User: The target is the calcium/calmodulin dependent protein kinase II association-domain protein from bacteria.

Target sequence: MKKKSEIEALFEEWNQALQSGDPEKVASLYAPDAVLLPTVSNQVRRNRQEIKEYFQVFLARKPKGSIDWSNIRIFEDIAINSGIYTFELSPPGETPFSVQARYTFVYQWSGERWLIIEHHSSVMPE

Starting binder: NVYFSPAERAIADEVMAAFRAYMRRRPNASPERLRRHMQILLIAPPLSIEQRAELLRRAERLIQ

The two are predicted to dock like this:
């Protein structure tokens, strides 16, 4: 039986990949046909290449994530983590700032590991 | 004077248009809220540090 702590670890793995500065590492955590609705772009990303292109720019802002609130549900080979996270952005030569967003990660077990199949992230409403 | 290539200028124009549209949708937003929104708008465009700083200065002039 899959446990919530296993799904919590997936966020930290993703967050460490963000901090690596390597968009290929981040994209590798997504399924080949994953869909990303990213926090700071109106373009839906529909595969690993498009997801990598998004993170190429986003990682230049040196993001570091933290969970503000999280709810995890597990259904056999599907896990859902929904909540609120905050990115601290530290773009070189600029004043650091933060962006809070609402998110949903949907993971699917591939037979070997969990991959992100859907990821929605939207800035907080005003 | 910060240089923008033609492609980068189109991106900059889109950012500034989005910022003005935000100001119209939120006429009562505080200066701090407007600055924050401009920072968010500048996360994704592939612009240099100098280009982003120039756009922040343009937004600041609109805020004042």
């Amino acid at each position: 039986m899959k446990k919530k702590s296993e799904i919590e670890a997936l966020f930290e793995e993703w967050n460490q990949a963000l901090q690596s500065g390597d968009p290929e590492k981040v994209a590798s955590l997504y399924a080949p046909d994953a869909v990303l609705l990213p926090t700071v772009s109106n373009q839906v990303r529909r595969n690993r290449q498009e997801i990598k292109e998004y993170f190429q720019v986003f990682l230049a802002r040196k993001p570091k994530g933290s969970i503000d609130w999280s709810n995890i549900r597990i259904f056999e080979d599907i896990a859902i983590n929904s909540g609120i996270y905050t990115f601290e952005l530290s773009p070189p030569g600029e004043t650091p700032f933060s962006v809070q967003a609402r998110y949903t990660f949907v993971y699917q077990w591939s037979g070997e590991r969990w991959l992100i199949i859907e990821h929605h992230s939207s800035v907080m409403p005003e | 004077n910060v240089y923008f290539s033609p492609a980068e200028r189109a991106i900059a124009d889109e950012v500034m248009a989005a910022f003005r549209a935000y100001m119209r949708r939120r006429p009562n937003a505080s200066p701090e809220r407007l600055r924050r929104h401009m920072q968010i708008l500048l996360i994704a465009p592939p612009l240099s540090i100098e280009q982003r700083a120039e756009l922040l200065r343009r937004a600041e002039r609109l805020i004042q």

Expert: The structures and the changes in binding described here are computational predictions, unconfirmed by measurement.

User: What does I40Q do, in the binder's second helix?

Expert: It is predicted to be very harmful. Binder Ile40 only grazes the target's Val40, Val99 and Val123, yet with glutamine there is no reliable model of the complex. A polar amide probably fits poorly among these valines.

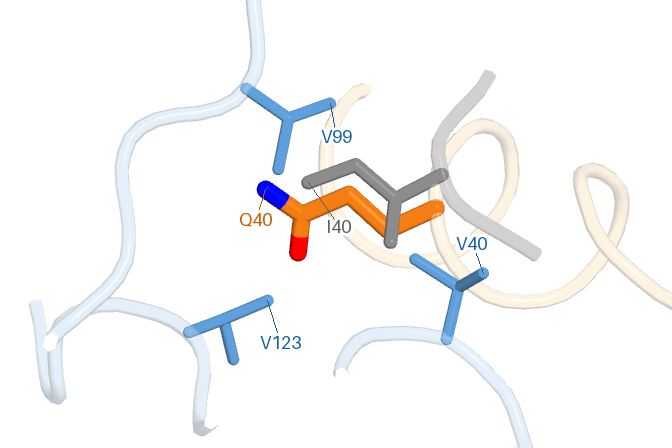
I40Q near target Val40, Val99 and Val123, with the old side chain gray, the new one orange and target residues blue. Throughout, dashed lines are the polar contacts of just the one model drawn; only those that persist from model to model count as bonds in the text.

User: And I40A?

Expert: It also underperforms badly in silico, again leaving the binding mode uncertain. Alanine is nonpolar but too short to reach the target valines. Together, the two mutations suggest that this position needs hydrophobic bulk.

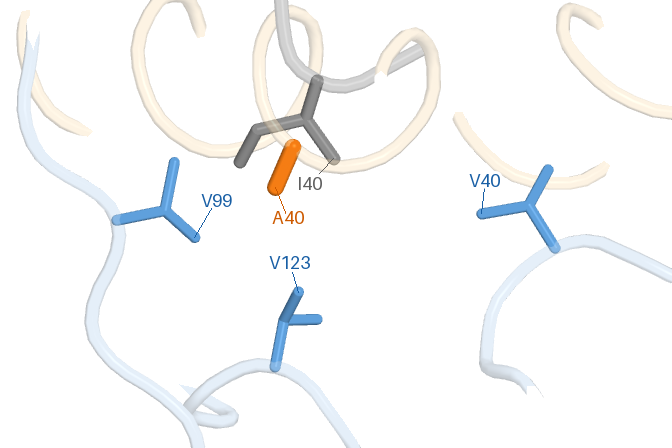
I40A with target Val40, Val99 and Val123.

User: What about A44D, in the loop after that helix?

Expert: This mutation is computed to be favorable and becomes the current lead. Alanine rests against target Val40, while aspartate also reaches Ser41, plausibly a good polar neighbor. Elsewhere, binder Gln39 gains a hydrogen bond to the target's Thr95 backbone and binder Leu56 meets Glu94, though binder Arg26 and Ile49 stop packing against Glu126 and Glu94, respectively.

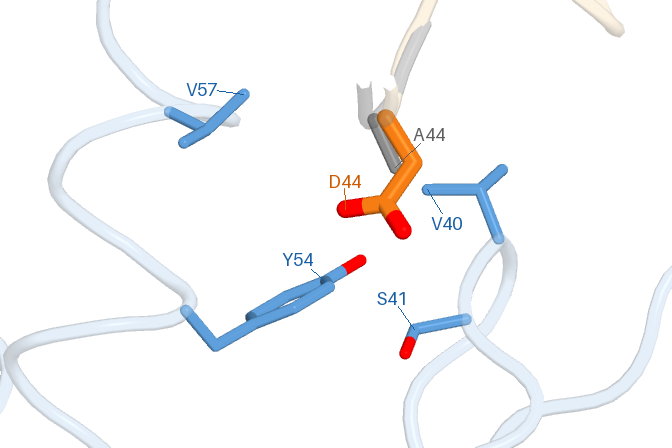
A44D with target Val40, Ser41, Tyr54 and Val57.

User: How does Y22V, in the first helix, compare with that lead?

Expert: The variant is expected to be a weaker binder. Tyr22 hydrogen-bonds to target Glu126, whereas valine, short and without a hydroxyl, makes no lasting contact. Binder Leu56 also loses its packing on target Glu94. Tyrosine stays.

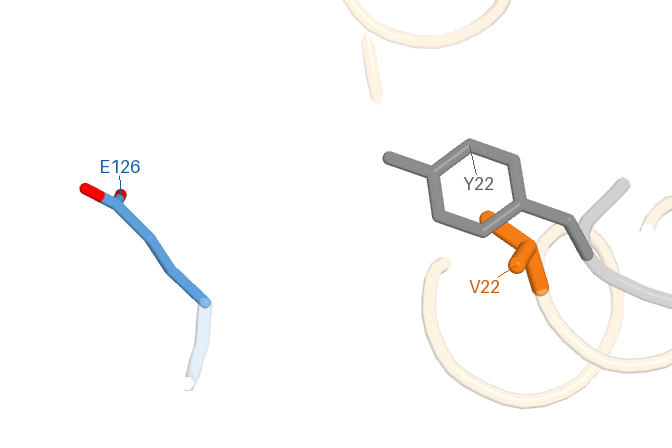
Y22V with target Glu126.

User: What happens with Q39G, in the second helix?

Expert: It is computed to be strongly unfavorable, and no convincing complex emerges. Binder Gln39 bonds to the target's Thr95 backbone and lies against Phe97. Glycine has no side chain for either job and may also loosen the helix.

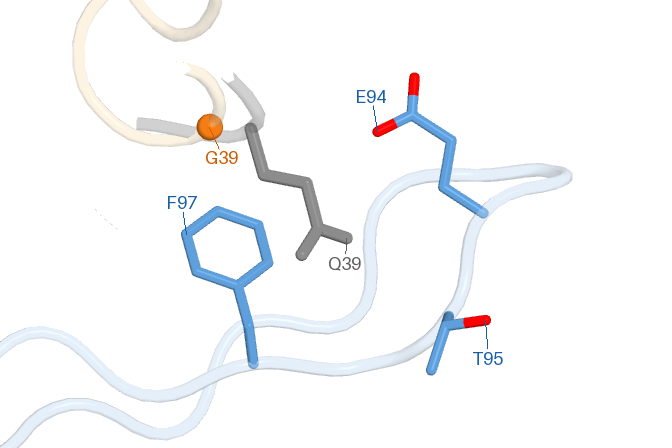
Q39G with target Glu94, Thr95 and Phe97.

User: And R36H, a turn earlier?

Expert: It outperforms the current lead by a wide margin in silico and joins A44D. Both arginine and histidine hydrogen-bond to the backbone of target Ser98, but histidine also packs against Phe97. Its compact ring likely suits this strand by combining polar and aromatic contact.

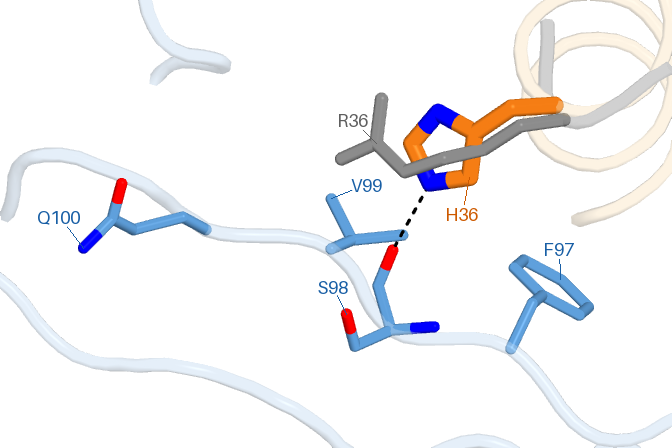
R36H with target Phe97, Ser98, Val99 and Gln100.

User: What does the loop mutation P45V do?

Expert: It is predicted to be helpful, so the current lead now carries A44D/R36H/P45V. Proline and valine make the same backbone hydrogen bond to target Arg61. The gains are nearby: binder Ile43 now contacts target Val99, and binder Asp44 bonds to the backbone of target Val40 and Ser41. Removing proline's constraint may let the loop settle more closely.

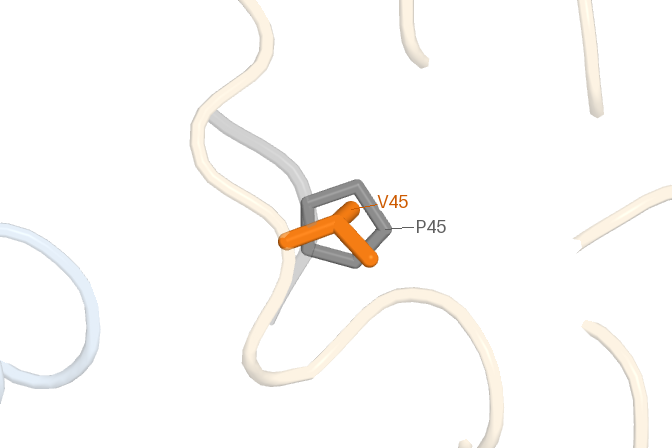
P45V, with no target residue near enough to be drawn.

User: How about R26H, in the loop after the first helix?

Expert: It is predicted to be harmless but no better, so it is not kept. Arginine forms a salt bridge with target Glu126, which histidine merely brushes. That charge pair appears dispensable.

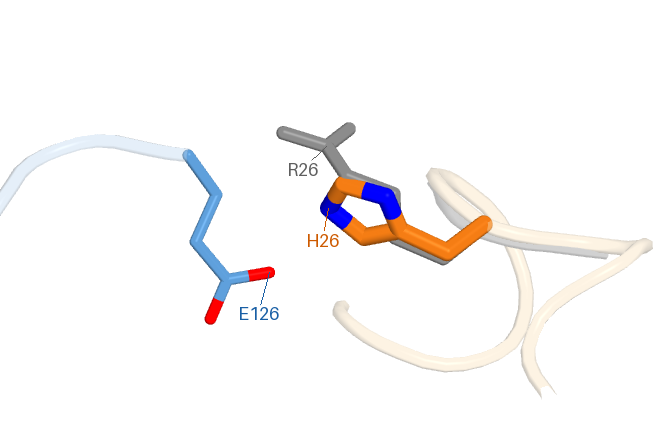
R26H with target Glu126.

User: What about L56R, in the third helix?

Expert: This variant is expected to be a much weaker binder. Leucine's packing on target Glu94 gives way to a salt bridge. Binder Arg26 gains a bond to the target's Pro125 backbone, and binder Ile49 picks up Gly93 and Glu94. However, binder Tyr22 loses Glu126 and binder His36 leaves Phe97, suggesting a shift that costs more than it gains.

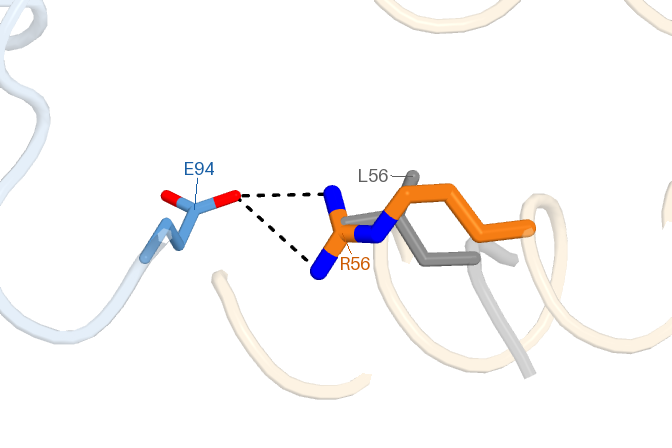
L56R with target Glu94.

User: And I49Y, in the same helix?

Expert: It performs about like the current lead in silico, and isoleucine stays. Isoleucine sits against target Pro92, and tyrosine extends the contact to Gly93. Covering more of this target loop seems to add little.

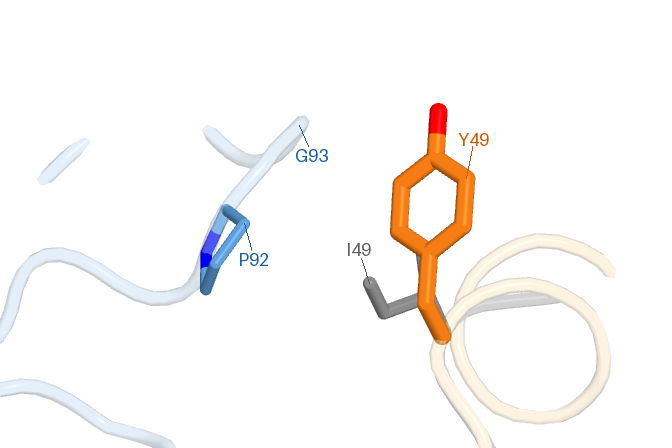
I49Y with target Pro92 and Gly93.

User: How does Q39E fare?

Expert: It is predicted to be severely harmful, with no dependable placement of the binder. Glutamate has nearly glutamine's shape but cannot donate a hydrogen bond, which the contact with target Thr95's backbone probably requires. Its charge may also be unwelcome near target Glu94.

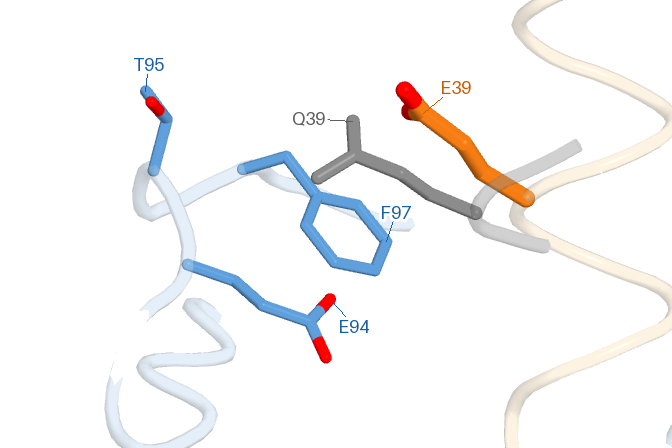
Q39E with target Glu94, Thr95 and Phe97.

User: What does L42Q do, late in the second helix?

Expert: It underperforms heavily in silico and is dropped. Leucine hardly contacts target Arg61, and the glutamine variant gains a backbone hydrogen bond to it. But binder Tyr22, Gln39 and Asp44 lose their bonds to target Glu126, Thr95 and Val40, respectively. Leucine may support the binder's own fold, though the contacts cannot establish that.

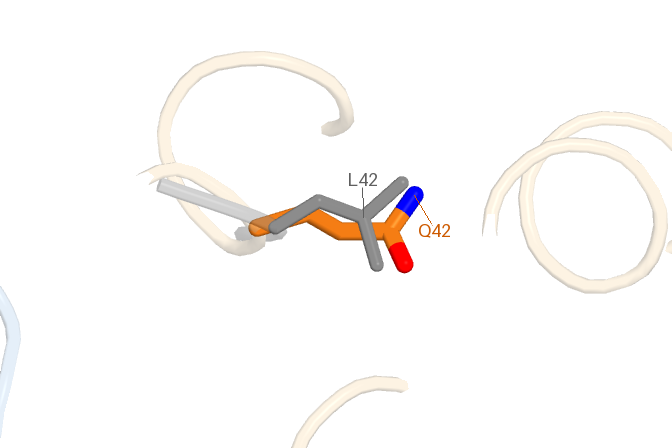
L42Q, with no target residue within drawing range.

User: And R33K, earlier in that helix?

Expert: Its computed effect is roughly neutral, so the current lead stands. Arginine's salt bridge to target Glu126 fades to a marginal contact with lysine. As at binder position 26, this single charge pair seems to matter little.

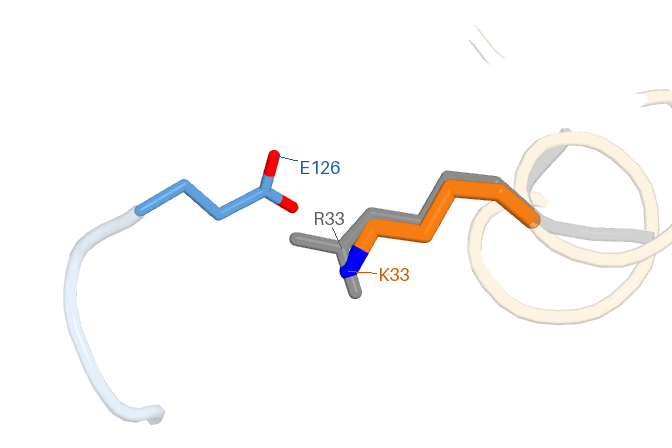
R33K with target Glu126.

User: What about D44L?

Expert: The mutation is computed to be highly unfavorable. In the current lead, Asp44 hydrogen-bonds to target Tyr54 and the backbone of Val40 and Ser41. Leucine still packs against these and adds Val57 and Phe58, but makes none of those bonds. Binder Tyr22 also loses target Glu126, and binder Ile43 loses Val99. Extra hydrophobic contact apparently cannot replace the polar anchoring.

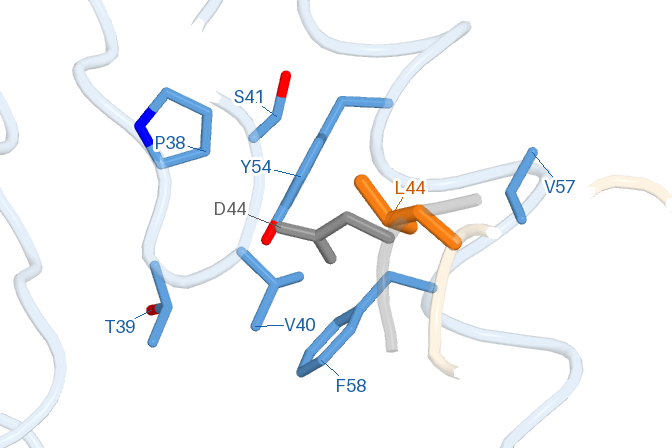
D44L with target Val40, Ser41, Tyr54, Val57 and Phe58.

User: How does Q39I compare?

Expert: It is expected to bind far more weakly, and its position on the target is unresolved. Isoleucine could in principle pack against target Phe97, but cannot bond to the Thr95 backbone. Like glycine and glutamate, it lacks a side-chain hydrogen-bond donor, the likely common cause.

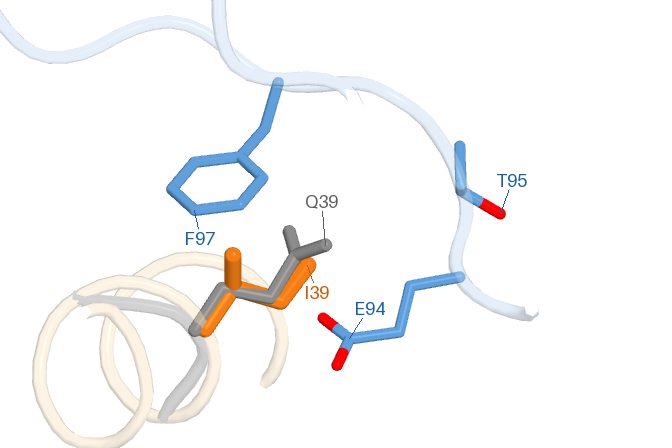
Q39I laid onto the earlier design's pose, with target Glu94, Thr95 and Phe97.

User: And R52W, in the third helix?

Expert: This step is predicted to be very harmful and is not kept. Arginine forms a salt bridge with target Glu94 and packs against Arg61 despite their like charges. Tryptophan instead lies against Pro91, Glu94 and Phe97. Binder Ile43 gains target Thr39 but loses Phe58, binder His36 loses Phe97, and binder Gln39 loses its Thr95 bond. The bulky ring may crowd out these better contacts.

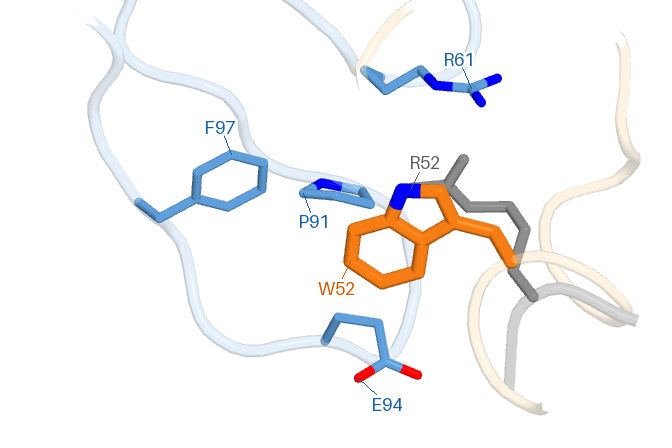
R52W with target Arg61, Pro91, Glu94 and Phe97.

User: Which design comes out best?

Expert: The one carrying A44D/R36H/P45V. It is expected to be a much stronger binder than the start, and its interface is modelled with confidence.

Final sequence: NVYFSPAERAIADEVMAAFRAYMRRRPNASPERLRHHMQILLIDVPLSIEQRAELLRRAERLIQ

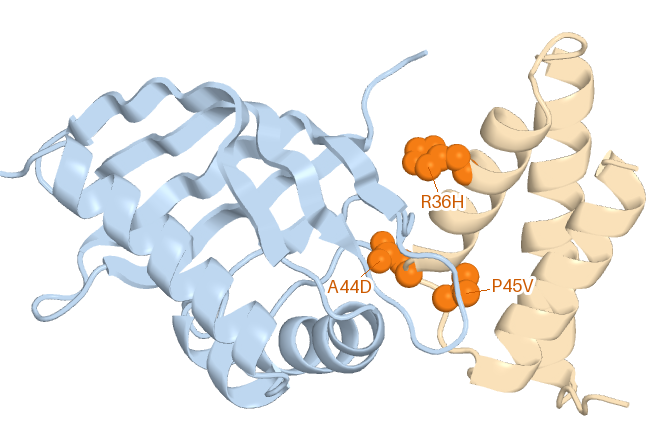
The whole final complex, with the target pale blue, the binder pale orange and side chains that differ from the start as orange spheres.

User: What does this target want from a binder?

Expert: The predictions favor a hydrophobic center flanked by well-placed hydrogen bonds. Binder Ile43, never itself mutated, sits among target Val40, Phe58, Leu89, Phe97 and Val99, and binder position 40 needs nonpolar bulk beside Val99. Around target Phe97, they favor histidine at binder position 36 and glutamine at 39, both able to pack while bonding to the target backbone. In the binder's loop, they favor aspartate at 44 for target Val40, Ser41 and Tyr54, and valine over proline at 45.

Binder Tyr22 is worth keeping for target Glu126, as are Arg52 and Leu56 for Glu94, and Leu42 despite its slight contact. Binder positions 26, 33 and 49 each tolerate the substitution tried. The predictions argue against shrinking or polarizing binder position 40, removing the amide at 39, and trading the polar contacts at 44 or 52 for hydrophobic bulk. Even a new salt bridge, as at 56, is a poor bargain when established contacts are lost with it.